The target is ribonuclease Z from a Flavobacteriales bacterium.

Target sequence: MKIEHSENFVIVKKDTNQLENFIISLETKINNQLRDKNMIIDLLDFSELTSDLLKLFLKLIVICQKSNNSFVIVNNHINLNEVSDEMMVVPTIQEAKDIVEMEIIERELGM

Starting nanobody (VHH), numbered sequentially along the chain: EVQLVESGGGLVQAGGSLRLSCVASGITFGNGINAWYRQPPGNERDWVATIYDDITVYADSVKGRFTVSRDNAKNTLYLQMNSLEPEDTATYYCWDNYNEIWGQGTLVTVSS

Folding the sequences together gives this model.
């Protein structure tokens, strides 16, 4: 996996690793090195992604929610009508950044 | 030694049910990622189902008919297969993601 740090979030890109390996590595980092970070998960290179496979991220979403952090998935191949309402999936990195920044503002206002 | 051993395969009539078991030795499944794959005769190995903690996901071809589960006290992964179809005929393999190991497989044959 590749990790890009920014002031308000980190971008984690899935490389050639199998999805299950990516999920385990990501869980480890979220509990340690990336504790309390807002997360953007870049899946743009994962053309085989399905709405069912997205369920593998649900545990990680709950971990981030409990620490009041954003978790946004980026993929432009998936049919958004099939994605669960608990998941934030957007087609571009810029949209993910915009969502994270908006959610940070909402938390600061007590919303 | 680290190994996964599948069992419960056999010959079953279409519409029938089977329960596959995969017992791990030398490792523990825990709350990690475990999966079932299958290889139909003369074809590539296809993903069937994955379990990760409490989350289960399924290939579209088996969704609603197959259920993956794990009993950590027995260190065993299960695949309950209902409403079996001839297209389900394959060798079924257990997989452990953390150790990157496969079982030897168990053959399931579904007759029409």
């Amino acid at each position: 996996m590749k990790i890009e740090h920014s002031e308000n979030f980190v971008i984690v890109k899935k490389d050639t690793n199998q999805l299950e390996n990516f999920i385990i590595s990501l869980e480890t980092k979220i509990n340690n090195q990336l504790r309390d970070k807002n997360m953007i998960i870049d899946l743009l290179d994962f053309s085989e992604l399905t709405s069912d496979l997205l369920k593998l991220f649900l545990k990680l979403i709950v971990i981030c929610q409990k620490s009041n952090n954003s978790f946004v998935i980026v993929n432009n191949h998936i049919n958004l009508n099939e994605v669960s309402d608990e998941m934030m999936v957007v087609p571009t990195i810029q949209e993910a950044k915009d969502i994270v920044e908006m959610e940070i503002i909402e938390r600061e206002l007590g919303m | 030694e680290v190994q996964l051993v599948e069992s419960g395969g056999g010959l079953v009539q279409a519409g029938g049910s089977l329960r596959l078991s995969c017992v791990a030795s030398g490792i523990t499944f825990g709350n990690g990622i475990n999966a079932w794959y299958r290889q139909p005769p003369g074809n590539e190995r296809d993903w069937v189902a994955t379990i990760y903690d409490d989350i289960t996901v399924y290939a579209d071809s088996v969704k609603g008919r197959f259920t993956v589960s794990r009993d950590n006290a027995k260190n065993t992964l299960y695949l309950q297969m209902n409403s079996l179809e001839p297209e389900d005929t394959a060798t079924y393999y257990c997989w452990d993601n953390y150790n990157e190991i496969w079982g030897q497989g168990t053959l399931v044959t579904v007759s029409s």

All structures and binding effects described here are predicted by computation, and none is measured.

What do V57I in the binder's CDR2 and N97L in its CDR3 do together?

Result: The mutant is predicted to bind more weakly than the starting design, which remains the parent. Neither molecule can be placed reliably on the target, so contacts cannot explain the difference.

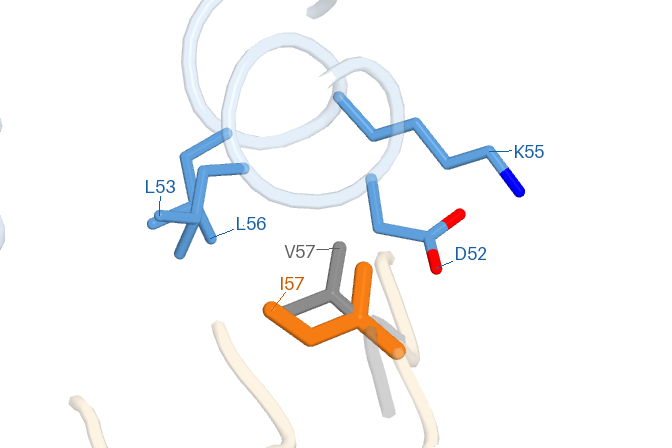
Binder V57I near target D52, L53, K55 and L56, with the old side chain gray, the new one orange and target residues blue. Only one of the repeated predictions is pictured each time, with dashes for its possible hydrogen bonds; the discussion ignores those that don't recur across predictions.

How does the binder fare with Y58K, which puts a positive charge in place of a CDR2 aromatic ring?

Result: This is a predicted loss, and the substitution is dropped. How the binder sits on the target is uncertain with either residue.

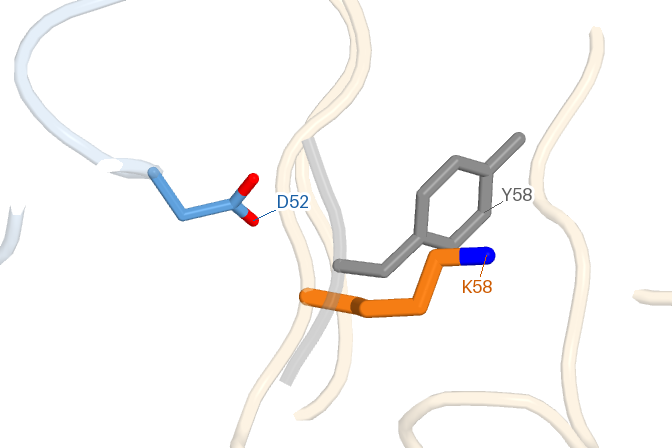
Binder Y58K with target D52.

What follows from pairing V57H in CDR2 with E100V in CDR3?

Result: The modelled interaction gets weaker, so the parent stays. There is still no dependable binding geometry, and neither substitution can be blamed alone.

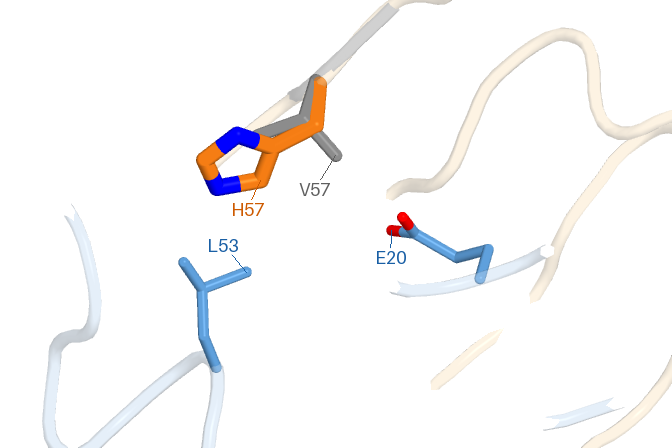
Binder V57H near target E20 and L53, with the old binder laid onto the new pose.

What happens when Y52L trades a CDR2 ring for a smaller aliphatic side chain?

Result: The mutant is a poorer predicted binder, and Y52 is retained. With the complex unsettled before and after, the cause is unclear.

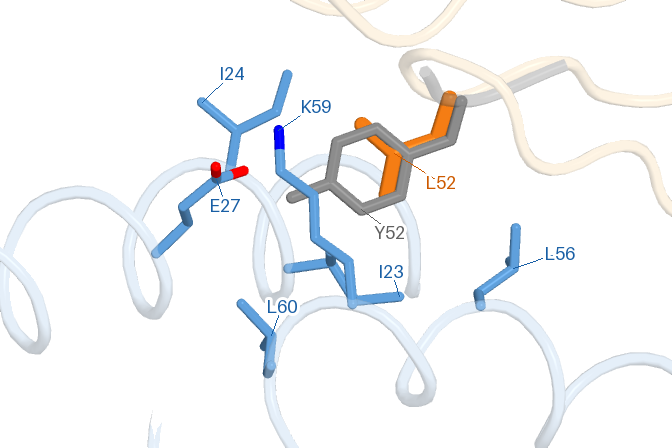
Binder Y52L among target I23, I24, E27, L56, K59 and L60.

How does adding a negative charge to CDR3 through N97E affect the design?

Result: It is expected to be a weaker binder and is set aside. Again, no trustworthy arrangement emerges to show why.

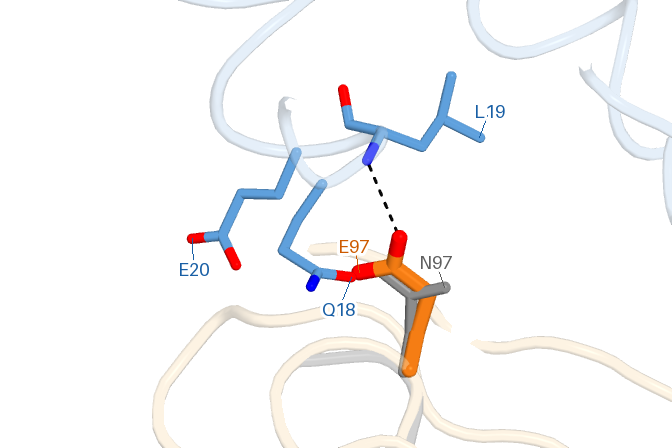
Binder N97E near target Q18, L19 and E20, with the old binder superimposed on the new pose.

And what of N97T at the same position?

Result: The modelled interaction gets stronger, and this mutant becomes the parent. The binder now takes a defined position, with its T97 against target E20, N21 and I24 in a helix. A compact side chain may fit here better than asparagine, glutamate or leucine, although leucine appears only alongside another substitution.

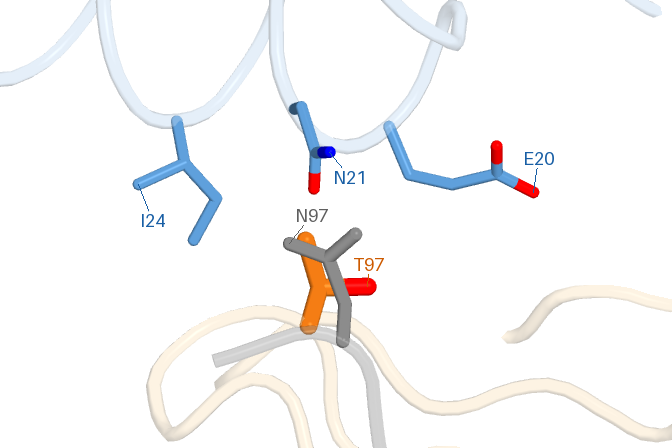
Binder N97T with target E20, N21 and I24.

What does T50K, a longer and positively charged side chain in CDR2, do to this parent?

Result: The mutant is predicted to bind more tightly, and K50 is carried forward. Binder T50 touches and hydrogen-bonds to target E20, whereas K50 forms a salt bridge with it and also reaches target L53. Charge pairing and added reach probably both help. Elsewhere, binder Y37 gains a hydrogen bond to target E20, and target I24 gains contact with binder Y52 while losing binder Y98.

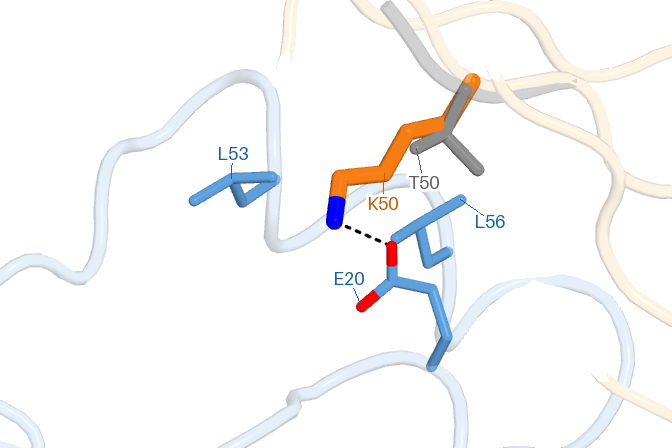
Binder T50K with target E20, L53 and L56.

What is the effect of removing a CDR2 side chain with Y58G?

Result: A predicted loss follows, so Y58 stays. Its backbone hydrogen bond to target D52 gives way to a glancing contact, and binder D60 comes close to that same negative residue. The flexibility of glycine may loosen the backbone that makes the bond.

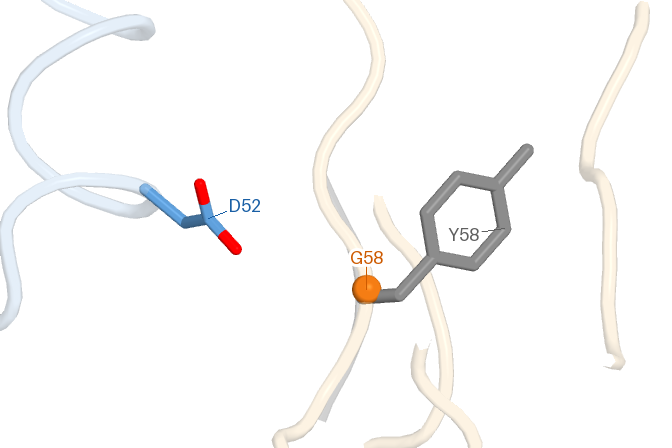
Binder Y58G with target D52.

How do two methionines, I33M in CDR1 and V57M in CDR2, compare with the parent's residues?

Result: They make a poorer predicted binder, and neither is kept. Binder M33 still meets target E20, I23 and I24, while binder M57 keeps target D52, L53 and L56 but loses K55. Binder W47 and K50 lose their packing against target L53, and binder Y37 loses its hydrogen bond to target E20. Either longer side chain could be disturbing the surrounding fit.

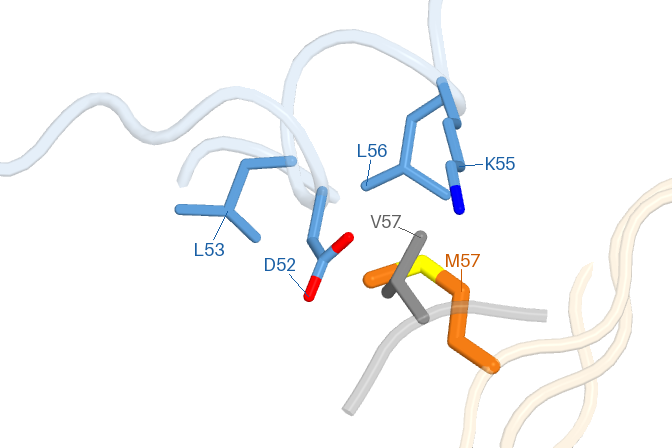
Binder V57M with target D52, L53, K55 and L56.

What happens when I33N makes that CDR1 position polar?

Result: The modelled interaction gets much weaker, and the parent stands. Binder N33 keeps target E20 and I24 but loses I23, plausibly because an amide suits this hydrophobic spot poorly. Target D52 also loses its hydrogen bond to the backbone of binder Y58 and has the like-charged binder D60 nearby.

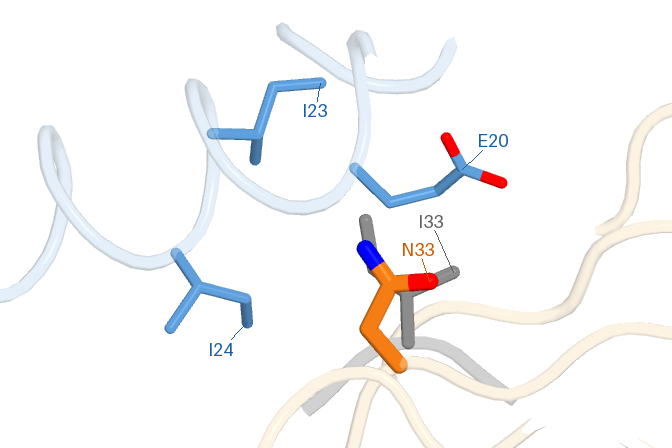
Binder I33N with target E20, I23 and I24.

How does enlarging a CDR2 ring with Y52W turn out?

Result: The mutant is expected to be a stronger binder and is the new parent. Binder W52 keeps the tyrosine's contacts with target I23, I24, L56 and K59, and rests against target E27 instead of hydrogen-bonding to it. Broader coverage of this largely nonpolar patch seems to outweigh both that bond and the lost packing of binder D53 against target K59.

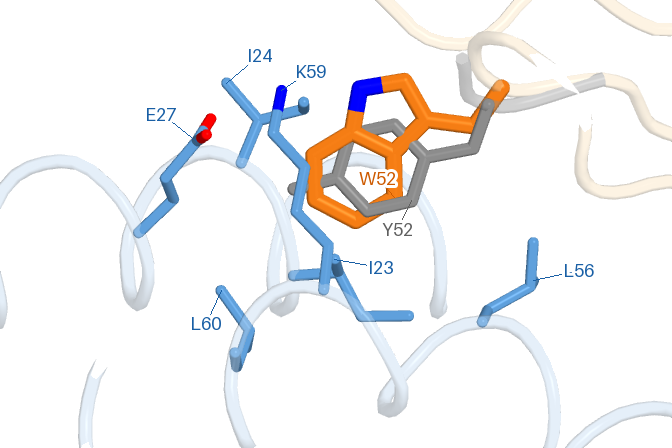
Binder Y52W among target I23, I24, E27, L56, K59 and L60.

What does a proline in CDR1, I33P, bring?

Result: It brings a predicted loss and is discarded. Binder P33 touches target E20 but no longer I23 or I24. Binder W52 also loses target E27 and K59, and binder Y37 loses its hydrogen bond to target E20. Proline's short reach and constrained backbone may both contribute.

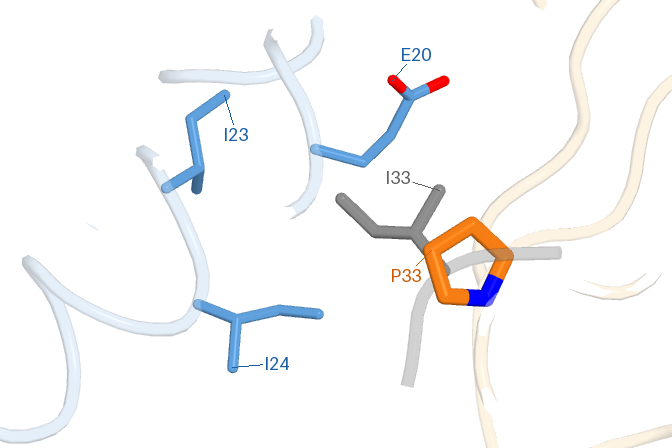
Binder I33P with target E20, I23 and I24.

What about I33T, which keeps isoleucine's branching in a smaller, more polar form?

Result: This mutant is predicted to bind far more weakly, so I33 remains. The parent holds that residue against target E20, I23 and I24, but the mutant has no reliable placement at all. Branching alone appears insufficient.

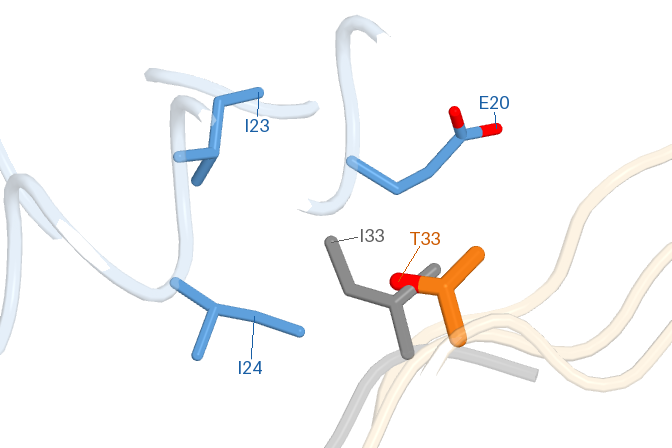
Binder I33T with target E20, I23 and I24.

How does the design respond to two CDR3 tyrosines, W95Y and E100Y?

Result: The pair gives a predicted gain, and both enter the parent. Binder W95 only grazes target Q18, E20 and N21, whereas Y95 lies against E20 and N21 and hydrogen-bonds to N21. Binder E100 has no consistent partner, but Y100 also meets target N21. Meanwhile, binder Y37 gains packing against target E20, and binder T97 loses target N21. The rings may fit this end of the helix more closely, though their contributions cannot be separated.

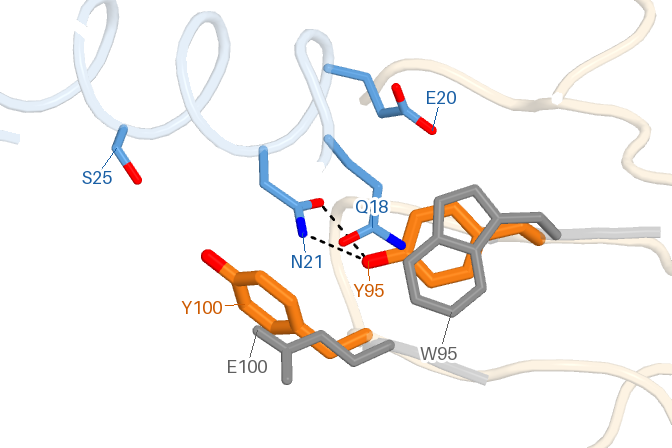
Binder W95Y and E100Y with target Q18, E20, N21 and S25.

What comes of shortening a CDR1 side chain by one carbon with I33V?

Result: The predicted loss is large, and the parent is unchanged. Binder V33 retains target E20 but misses I23 and I24. Binder Y37 loses its packing against target E20, and binder Y95 its hydrogen bond to target N21. Since valine is also nonpolar and branched, length probably matters here.

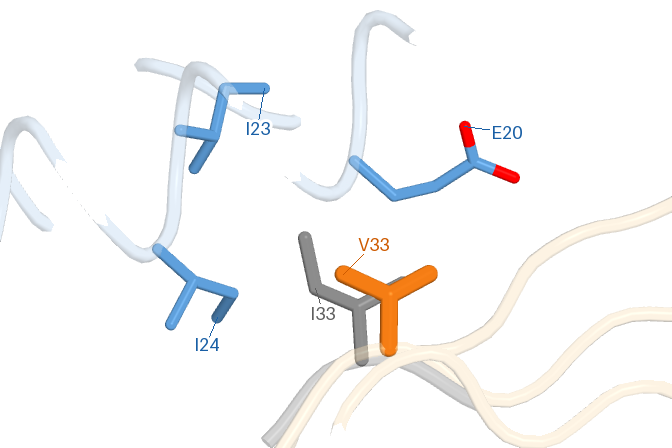
Binder I33V with target E20, I23 and I24.

What happens if W52Y restores the original CDR2 tyrosine in this parent?

Result: The mutant is a far poorer predicted binder, so W52 stays. Binder Y52 recovers its hydrogen bond to target E27, and binder D53 again lies against target K59. However, binder Y37 and Y95 lose packing against target E20, and Y95 no longer hydrogen-bonds to target N21. This suggests that tryptophan supports the fit beyond its own contacts.

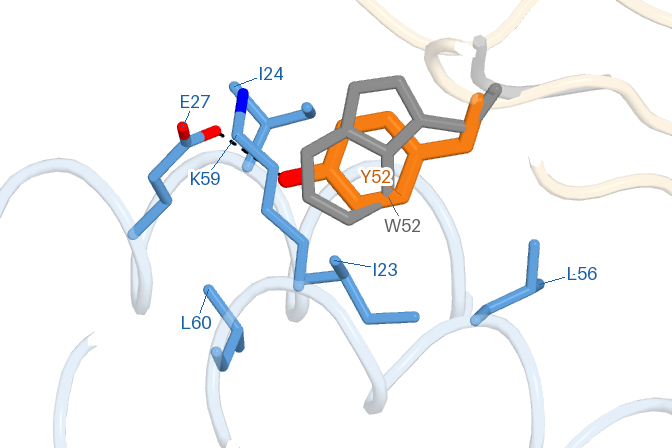
Binder W52Y among target I23, I24, E27, L56, K59 and L60.

How does a proline in CDR3, Y98P, fare?

Result: The mutant is a better predicted binder, and P98 is kept. Binder Y98 has no stable contact in the parent, and P98 only brushes target I24, so direct contact explains little. Binder Y95 gains packing against target Q18, as does binder T97 against target I24, perhaps because proline favorably shapes the loop.

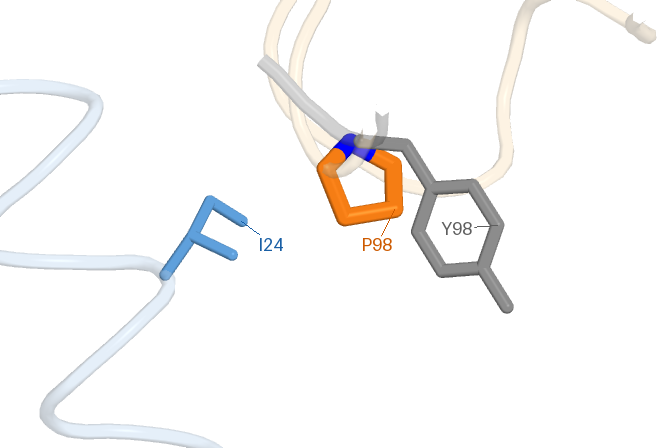
Binder Y98P with target I24.

The best design overall carries T50K, Y52W, W95Y, N97T, Y98P and E100Y. It is predicted to bind far more tightly than the starting design, through a confidently modelled interface.

Final sequence: EVQLVESGGGLVQAGGSLRLSCVASGITFGNGINAWYRQPPGNERDWVAKIWDDITVYADSVKGRFTVSRDNAKNTLYLQMNSLEPEDTATYYCYDTPNYIWGQGTLVTVSS

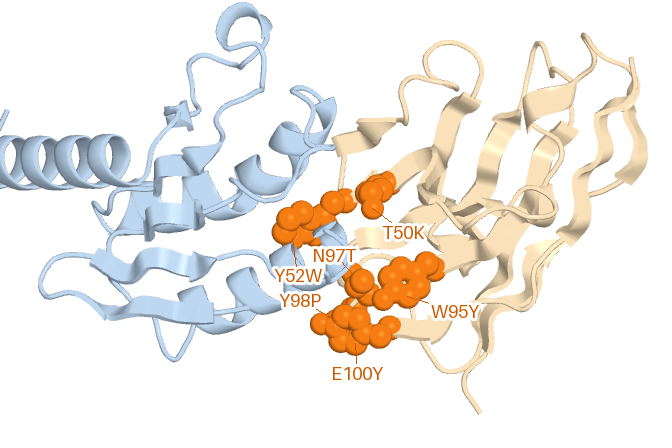
The whole final complex, with the target pale blue, the binder pale orange and side chains that differ from the start as orange spheres.

The predictions favor a binder that covers the target's helical hydrophobic patch at I23, I24 and L56 and pairs with the polar residues around it. On the binder, this means isoleucine at 33 to reach target I23 and I24, a broad tryptophan at 52, and lysine at 50 to pair with target E20. In CDR3, they favor a small threonine at 97, proline at 98, and tyrosines at 95 and 100, taken together, around target N21.

Unchanged binder residues complete the modelled interface. Binder Y37 hydrogen-bonds to target Q18 and E20, while binder W47, I55 and V57 lie along the target helix from D52 to L58. Target D52 meets the backbone of binder Y58 and forms a salt bridge with binder K63, and target K59 forms another with binder D53.

The predictions disfavor shorter or polar residues at binder position 33, smaller side chains at 52, lysine or glycine at 58, and glutamate at 97. Mutants replacing binder V57 also give predicted losses, but each carries a second substitution, so that warning is less certain.